Mutating a nanobody against a KTSC domain-containing protein

The starting design is a 123-residue nanobody (VHH) modelled against a KTSC domain-containing protein from Sphingomonadales, with all three of its binding loops, the CDRs, touching the target. Every structure and outcome here is computed, and none comes from a binding experiment.

Target sequence: MPQAGLTMLGENFVSSAIASGRYHLASCRMSLMFTSGRSFDFCHVPLRIWEGLCAAPSKGRYYNQFIRDKFNCR

Starting design: QVQLQESGGGLVQAGSSLRLACAATGSTFSTLTMGWYRQAPGKQRGMVAIITITGQTAYADSVKGRFTISRDNAKNTVYLQMNSLKPEDTATYYCHAEKLDLANPGSPSENYWGQGTQVTVSS

Folding the sequences together gives this model.
């Protein structure tokens, strides 16, 4: 991992459930802001999970299937 | 099953530009996260740039602003445009592909590497 860099990927989503997200490559951390206004943090998230979310036709369905309750911090 | 072939390396003077290319075969290119890594003698292989399946890019700080990764899905090819080259950019550059299973994103992905292409930058 390059020492000088901390790279964050981010996207505003077109979704009825999830408004936006950020993914931090070095730490494998992800944060999602829901359309309710609440934000949640996730840990130990492989890049492929973030990429799948970005590519999913339904962000809410993807979240419930592959993210919810799976990447708790600590 | 994914095969990667790099090209475009060479010997150039500092301040010059080079464009690396990596052609991928053996899988659907649109499901590959592509990247360039480099390794100088005695060093660990390190990330230079990645480009995701949705086109998001990330760079090592040492190359940000000088290097640009891009992909052409019609040609199954990823590129690295390297401008303002410095002697410290001298390394073997490797193409990398991570094959994603979008139907089963919880499953581990497959990783593939090219043979490498040498870039040497003289002062």
């Amino acid at each position: 991992m390059p020492q000088a860099g901390l790279t964050m990927l981010g996207e505003n989503f077109v979704s009825s459930a999830i408004a936006s997200g950020r993914y931090h490559l070095a730490s494998c951390r992800m944060s999602l802001m829901f359309t309710s206004g609440r934000s949640f943090d996730f840990c130990h998230v492989p890049l492929r999970i973030w990429e799948g979310l970005c590519a999913a036709p339904s962000k809410g369905r993807y979240y419930n299937q592959f993210i919810r309750d799976k990447f708790n911090c600590r | 099953q994914v095969q990667l072939q790099e090209s475009g390396g060479g010997l150039v003077q500092a301040g010059s530009s080079l464009r690396l290319a990596c052609a991928a075969t053996g899988s659907t290119f649109s499901t590959l996260t592509m990247g360039w890594y480099r390794q100088a003698p005695g060093k660990q292989r390190g990330m230079v740039a990645i480009i995701t399946i949705t086109g998001q890019t990330a760079y090592a700080d040492s190359v940000k602003g000088r290097f640009t990764i891009s992909r052409d899905n019609a040609k199954n090819t990823v590129y690295l445009q390297m401008n303002s080259l410095k002697p410290e950019d001298t390394a073997t550059y490797y193409c990398h592909a991570e094959k994603l299973d979008l139907a089963n994103p919880g499953s581990p992905s497959e990783n593939y590497w090219g043979q490498g292409t040498q870039v040497t930058v003289s002062s």

Residues are numbered sequentially along each chain, not by an antibody scheme. The binder gathers around Glu51, on a target helix, with Thr33 of CDR1, Thr52 and Ile53 of CDR2, and Glu98 and Leu100 of CDR3. CDR2 also reaches a target strand, while the CDR3 backbone at Pro105, Gly106 and Ser107 hydrogen-bonds to target Arg48. Each step makes a mutation in the working design, meaning the best design so far, and is judged against it.

Step 1. Binder Gln56 rests against target Leu9 and hydrogen-bonds to Glu11, Trp50 and the backbone of Gly10. What does Q56L do?

Prediction: It is expected to hurt badly, so Gln56 stays. The nanobody can no longer be placed with confidence, probably because leucine cannot form the hydrogen bonds by which the amide bridges the target's strand and helix.

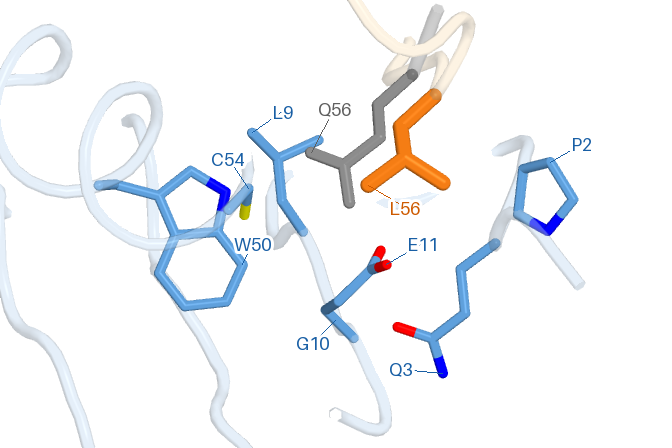
Q56L with the old side chain in gray, the new one in orange, and target residues including Leu9, Gly10, Glu11 and Trp50 in blue. These views use one predicted model apiece and draw its polar contacts as dashes; the discussion ignores those that don't recur across predictions.

Step 2. Binder Thr52 lies against target Glu51. How does T52H fare?

Prediction: The variant is predicted to bind far more weakly and is dropped. No reliable pose emerges. The histidine ring may be too large for the space beside the glutamate.

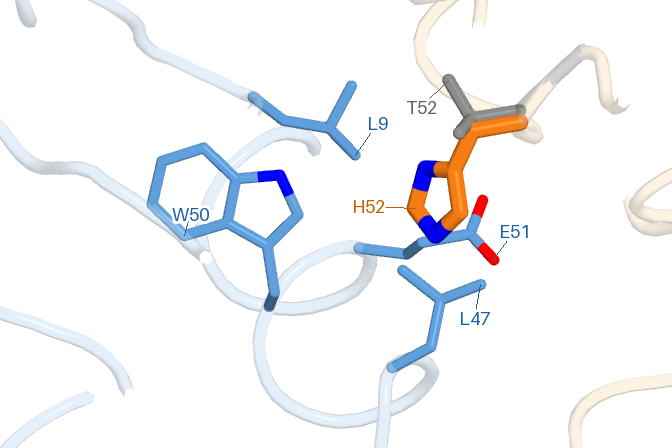
T52H laid onto the earlier design's pose, with target Leu9, Leu47, Trp50 and Glu51.

Step 3. What if the same threonine beside target Glu51 becomes valine, in T52V?

Prediction: Binding is predicted to be severely impaired, and Thr52 remains. The binder's placement becomes uncertain. Valine has nearly the shape of threonine, which suggests that the hydroxyl matters, although it makes no modelled hydrogen bond to the target.

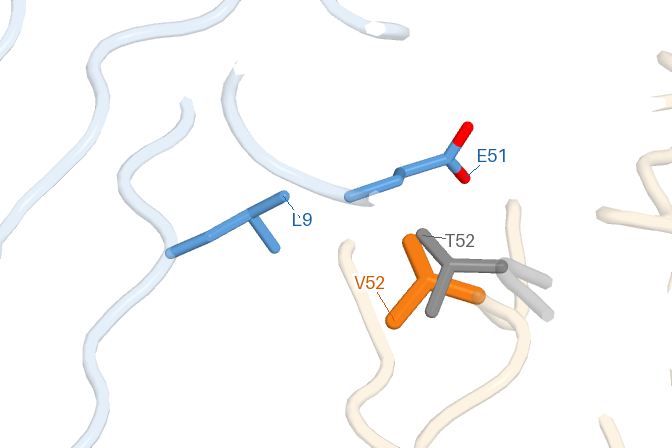
T52V with target Leu9 and Glu51.

Step 4. Binder Ile50, in CDR2, makes a hydrophobic contact with target Leu25. What follows from I50Y?

Prediction: Much weaker binding is expected, so isoleucine is kept. There is no convincing arrangement of the complex. A site that suits a branched aliphatic side chain may lack room for a long, rigid ring.

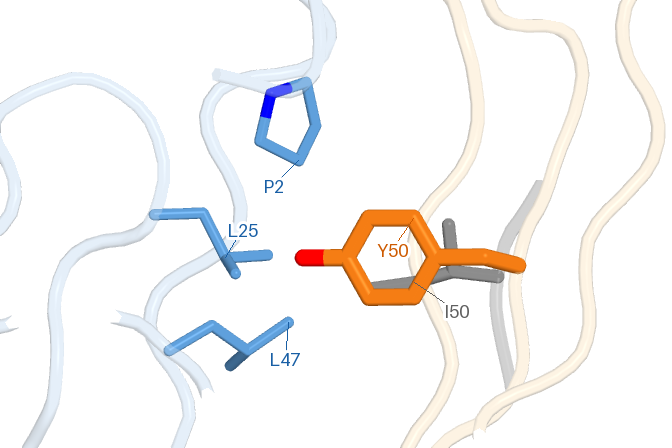
I50Y with target Pro2, Leu25 and Leu47.

Step 5. Binder Ile53 leans on target Glu51 and hydrogen-bonds to it through the backbone. What is the effect of I53T?

Prediction: The mutation is predicted to impair binding greatly and is discarded. The nanobody has no dependable position. Threonine could in principle keep the backbone bond, so the loss of nonpolar surface is a plausible cause.

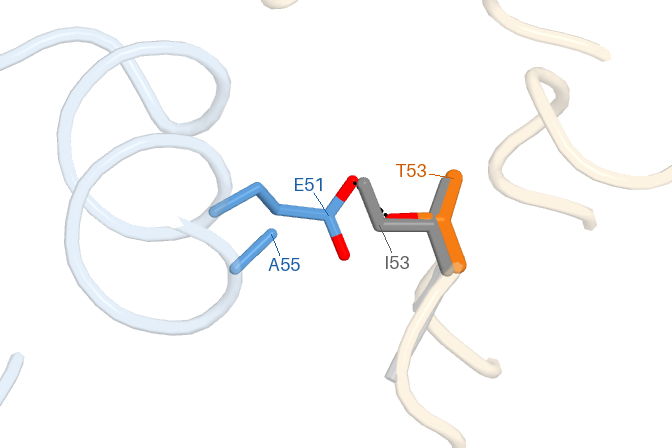
I53T with target Glu51 and Ala55.

Step 6. Binder Leu100 sits against target Arg48 and Glu51. How does L100A compare?

Prediction: It is expected to hurt a great deal, and Leu100 stays. The pose becomes unreliable. Arginine and glutamate have nonpolar stems that leucine can cover, and alanine is probably too short to reach them.

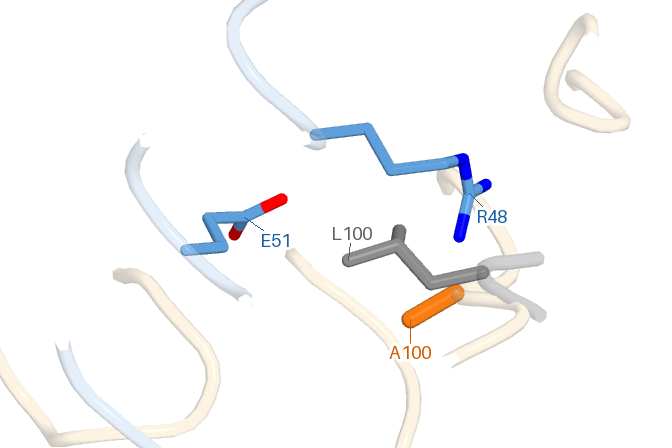
L100A with target Arg48 and Glu51.

Step 7. Binder Pro105 nestles against target Tyr62 and Phe66 while its backbone bonds to Arg48. What happens with P105N?

Prediction: This variant is predicted to bind much more weakly and is set aside. Its contacts cannot be assigned confidently. Proline both stiffens a loop and fits well against aromatic rings, and the polar, more flexible asparagine likely does neither as well.

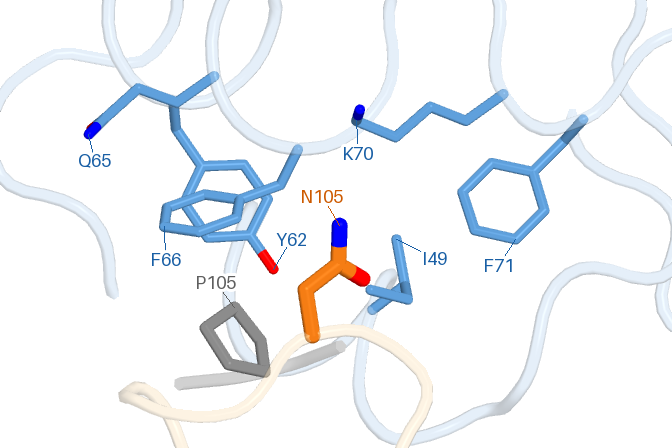
P105N laid onto the earlier design's pose, with target residues including Ile49, Tyr62 and Phe66.

Step 8. Binder Ile53, with its packing and backbone bond to target Glu51, now becomes glutamine. What does I53Q do?

Prediction: A large loss of binding is predicted, so Ile53 remains. No trustworthy pose is found. Both a short and a long polar replacement fare poorly, suggesting a preference for a hydrophobic side chain.

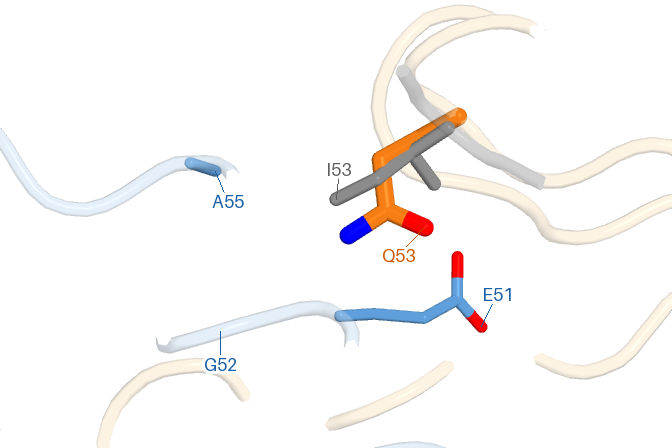
I53Q laid onto the earlier design's pose, with target Glu51, Gly52 and Ala55.

Step 9. Binder Ser109, in CDR3, only grazes target Arg48. How does S109N turn out?

Prediction: It is predicted to impair binding severely, and serine stays. The complex is no longer modelled with confidence. So faint an original contact does not explain this, though the loop's shape may depend on the serine.

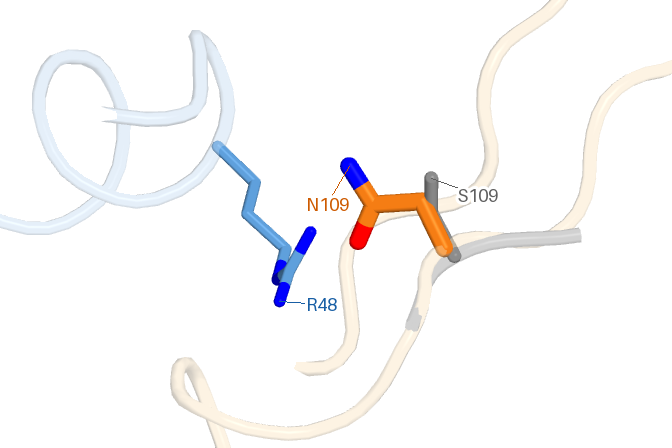
S109N with target Arg48.

Step 10. Binder Leu102, also in CDR3, makes marginal contact with target Gly52. What comes of L102Y?

Prediction: Far weaker binding is expected, and the mutation is dropped. Where the nanobody sits is now unclear. Tyrosine might crowd the target helix or rearrange CDR3, but the contacts do not settle the cause.

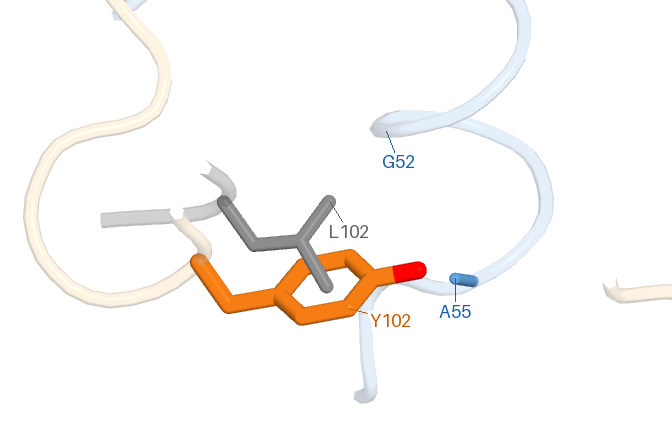
L102Y with target Gly52 and Ala55.

Step 11. Binder Thr33 hydrogen-bonds to target Glu51 and presses against it. What is the effect of T33D?

Prediction: The mutation is expected to hurt greatly and is not kept. It yields no credible pose. Aspartate probably removes a hydrogen-bond donor while placing a negative charge next to the target's carboxylate.

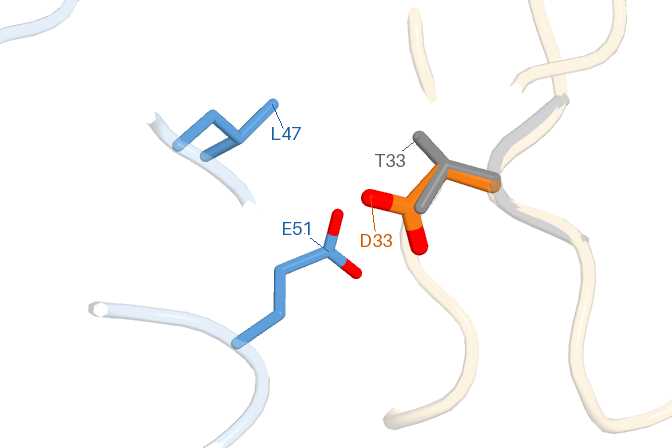
T33D laid onto the earlier design's pose, with target Leu47 and Glu51.

Step 12. Binder Asn111, in CDR3, has no consistent contact with the target. What does N111Q do?

Prediction: Predicted binding is essentially unchanged, and the working design keeps Asn111. Glutamine makes no lasting contact either, so its extra length presumably matters little.

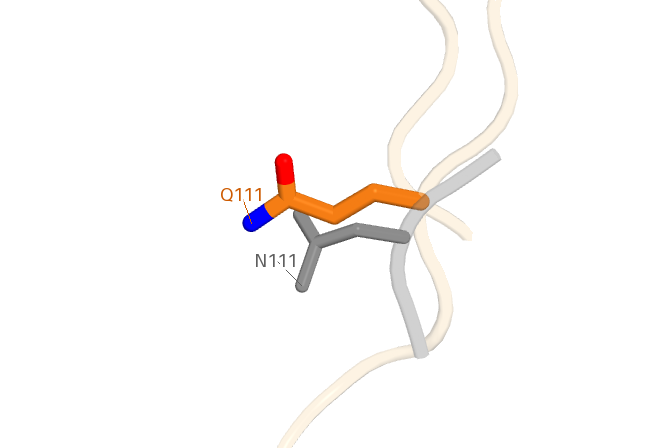
N111Q, with no target residue close enough to be drawn.

Step 13. Binder Glu98 lies close to target Glu51, which carries the same charge. How does E98G fare?

Prediction: The variant is predicted to bind far more weakly, so Glu98 stays. The binder cannot be positioned reliably. The contacts do not account for this, since removing a repulsion would ordinarily help. Glycine may loosen the base of CDR3, and this mutation cannot separate that effect from the loss of charge.

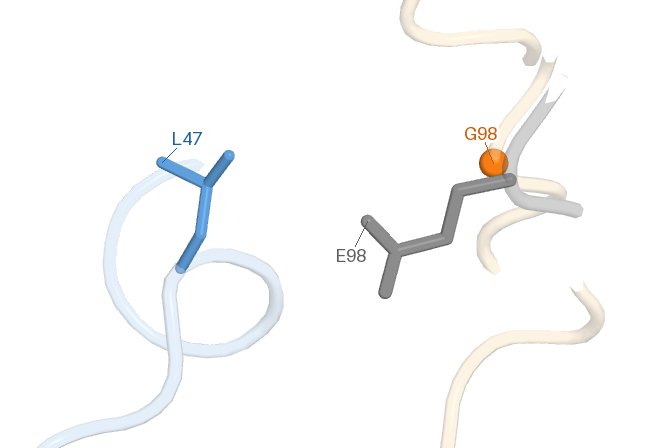
E98G with target Leu47.

Step 14. Binder Tyr59, in CDR2, brushes target Thr7. What follows from Y59G?

Prediction: It is predicted to improve binding, and Gly59 enters the working design. The glycine lightly touches target Gly5 and Thr7, hardly enough to explain the gain. Removing the bulky ring may let this edge of the binder settle more comfortably.

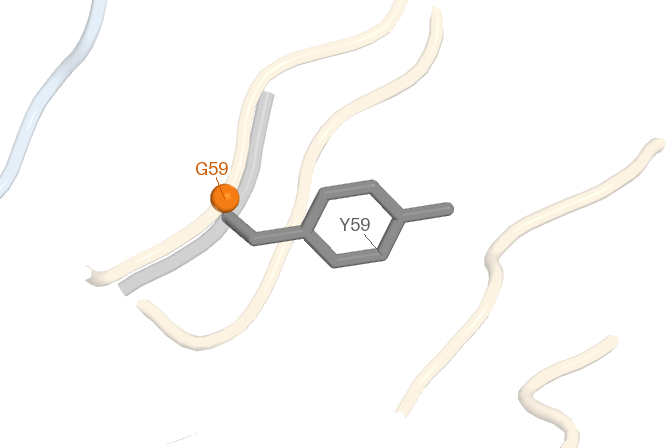
Y59G, with no target residue close enough to be drawn.

Step 15. Binder Gly59 just reaches target Gly5 and Thr7. What happens with G59S?

Prediction: It is expected neither to help nor to hurt appreciably, so Gly59 is carried forward. Serine skims target Gly5 and Leu6. The earlier gain therefore seems to owe more to losing tyrosine than to glycine's special flexibility.

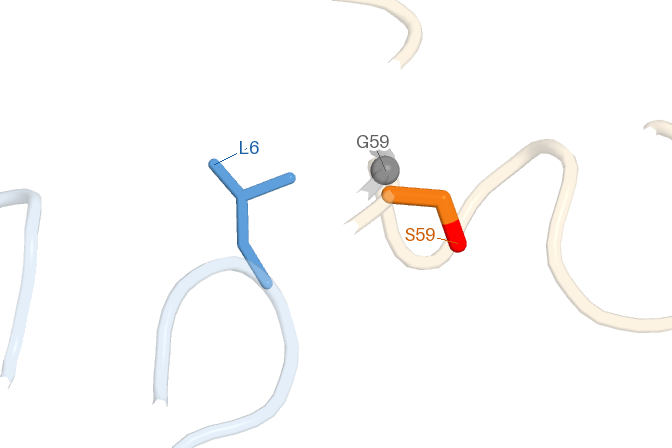
G59S with target Leu6.

Step 16. Binder Thr33 still packs against target Glu51 and hydrogen-bonds to it. How does T33S compare?

Prediction: This variant is predicted to bind much more tightly, and Ser33 joins Gly59 in the working design. Serine keeps the hydrogen bond to target Glu51 but gives up the packing. Without threonine's methyl group, the hydroxyl may meet the carboxylate at a better angle or with less crowding.

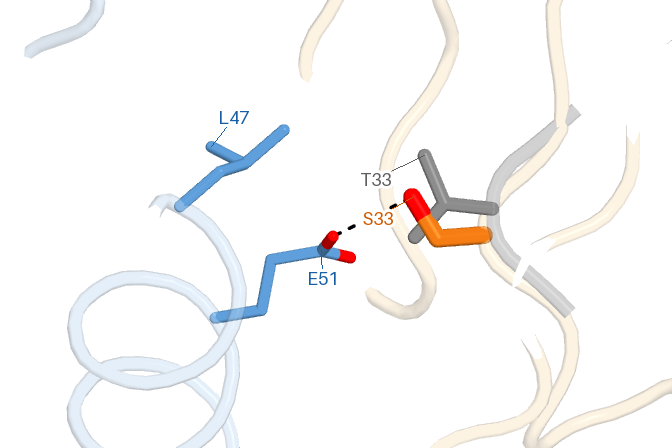
T33S with target Leu47 and Glu51.

Step 17. In the working design, binder Pro105 contacts target Ile49, Tyr62 and Phe66, and its backbone bonds to Arg48. What does P105L do?

Prediction: It is expected to hurt, and proline stays. Leucine keeps the backbone bond and both aromatic contacts, but packs against target Arg48 instead of Ile49, and binder Gly106 loses its own backbone bond to Arg48. Taken with the asparagine result, this suggests that proline supplies both a nonpolar surface and a useful loop shape.

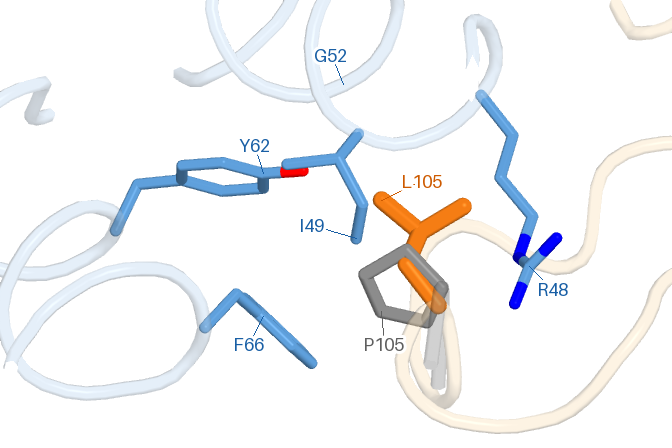
P105L with target Arg48, Ile49, Gly52, Tyr62 and Phe66.

Step 18. Binder Ser33 hydrogen-bonds to target Glu51. What comes of S33G?

Prediction: Binding is predicted to be greatly impaired, so Ser33 remains. Glycine has only a glancing contact with the glutamate, and the hydrogen bond is gone. Small size apparently needs to come with a hydroxyl here.

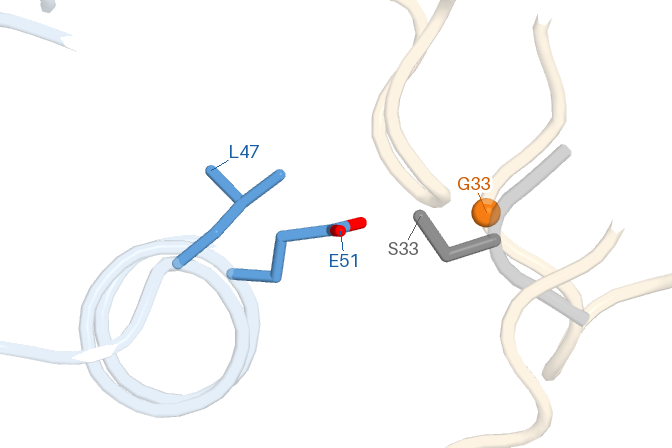
S33G with target Leu47 and Glu51.

Step 19. What if that serine, bonded to target Glu51, becomes asparagine in S33N?

Prediction: Much weaker binding is expected, and serine is retained. No well-defined pose results. Asparagine can donate a hydrogen bond, but its amide is probably too bulky or poorly aimed for a spot where serine outperforms even threonine.

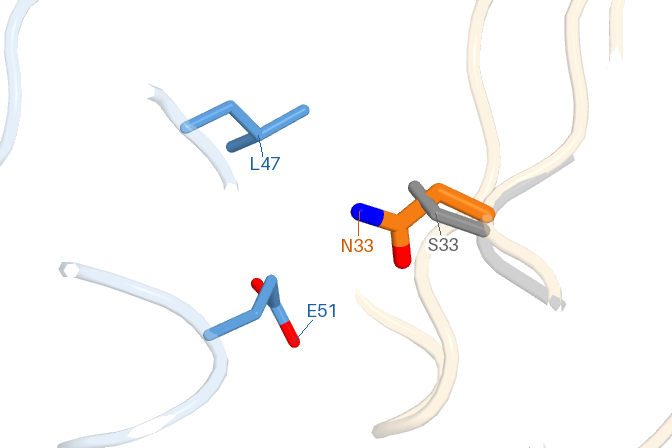
S33N with target Leu47 and Glu51.

The best design overall carries T33S and Y59G: QVQLQESGGGLVQAGSSLRLACAATGSTFSTLSMGWYRQAPGKQRGMVAIITITGQTAGADSVKGRFTISRDNAKNTVYLQMNSLKPEDTATYYCHAEKLDLANPGSPSENYWGQGTQVTVSS

It is predicted to bind far more tightly than the starting design, and its interface is modelled with moderate confidence. In that complex, binder framework residue Met47 joins Ile50 against target Leu25.

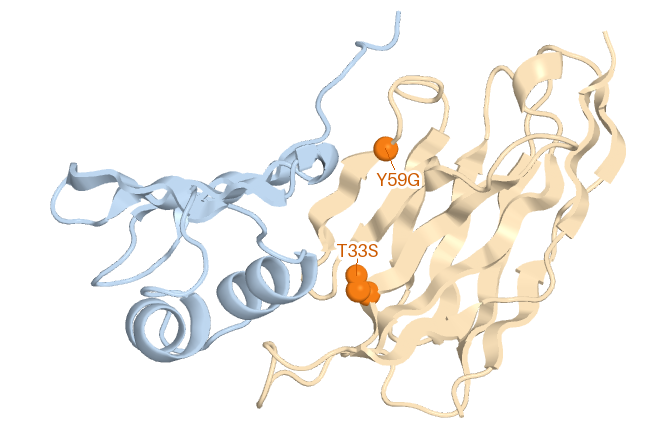
The whole final complex, with the target in pale blue, the binder in pale orange and the changes T33S and Y59G marked by orange spheres.

The predictions favor a binder that fits closely around target Glu51. That means a small hydroxyl side chain at binder position 33, ideally serine, along with threonine at 52 and sizeable aliphatic residues at 53 and 100. Around this core, they favor the amide of Gln56 for hydrogen bonds to target Gly10, Glu11 and Trp50, and Ile50 for target Leu25. Proline is preferred at 105, where it meets target Ile49, Tyr62 and Phe66 and appears to hold the CDR3 backbone toward Arg48. At peripheral position 59, a small residue does better than tyrosine.

The predictions disfavor aspartate, asparagine or glycine at binder position 33, rings at 50, 52 and 102, polar replacements at 53 and 105, nonpolar replacements at 52 and 56, and a shortened side chain at 100. They also argue for caution with CDR3 residues that look dispensable: Glu98, Leu102 and Ser109 make faint or seemingly unfavorable contacts, yet the replacement tried at each is expected to hurt severely.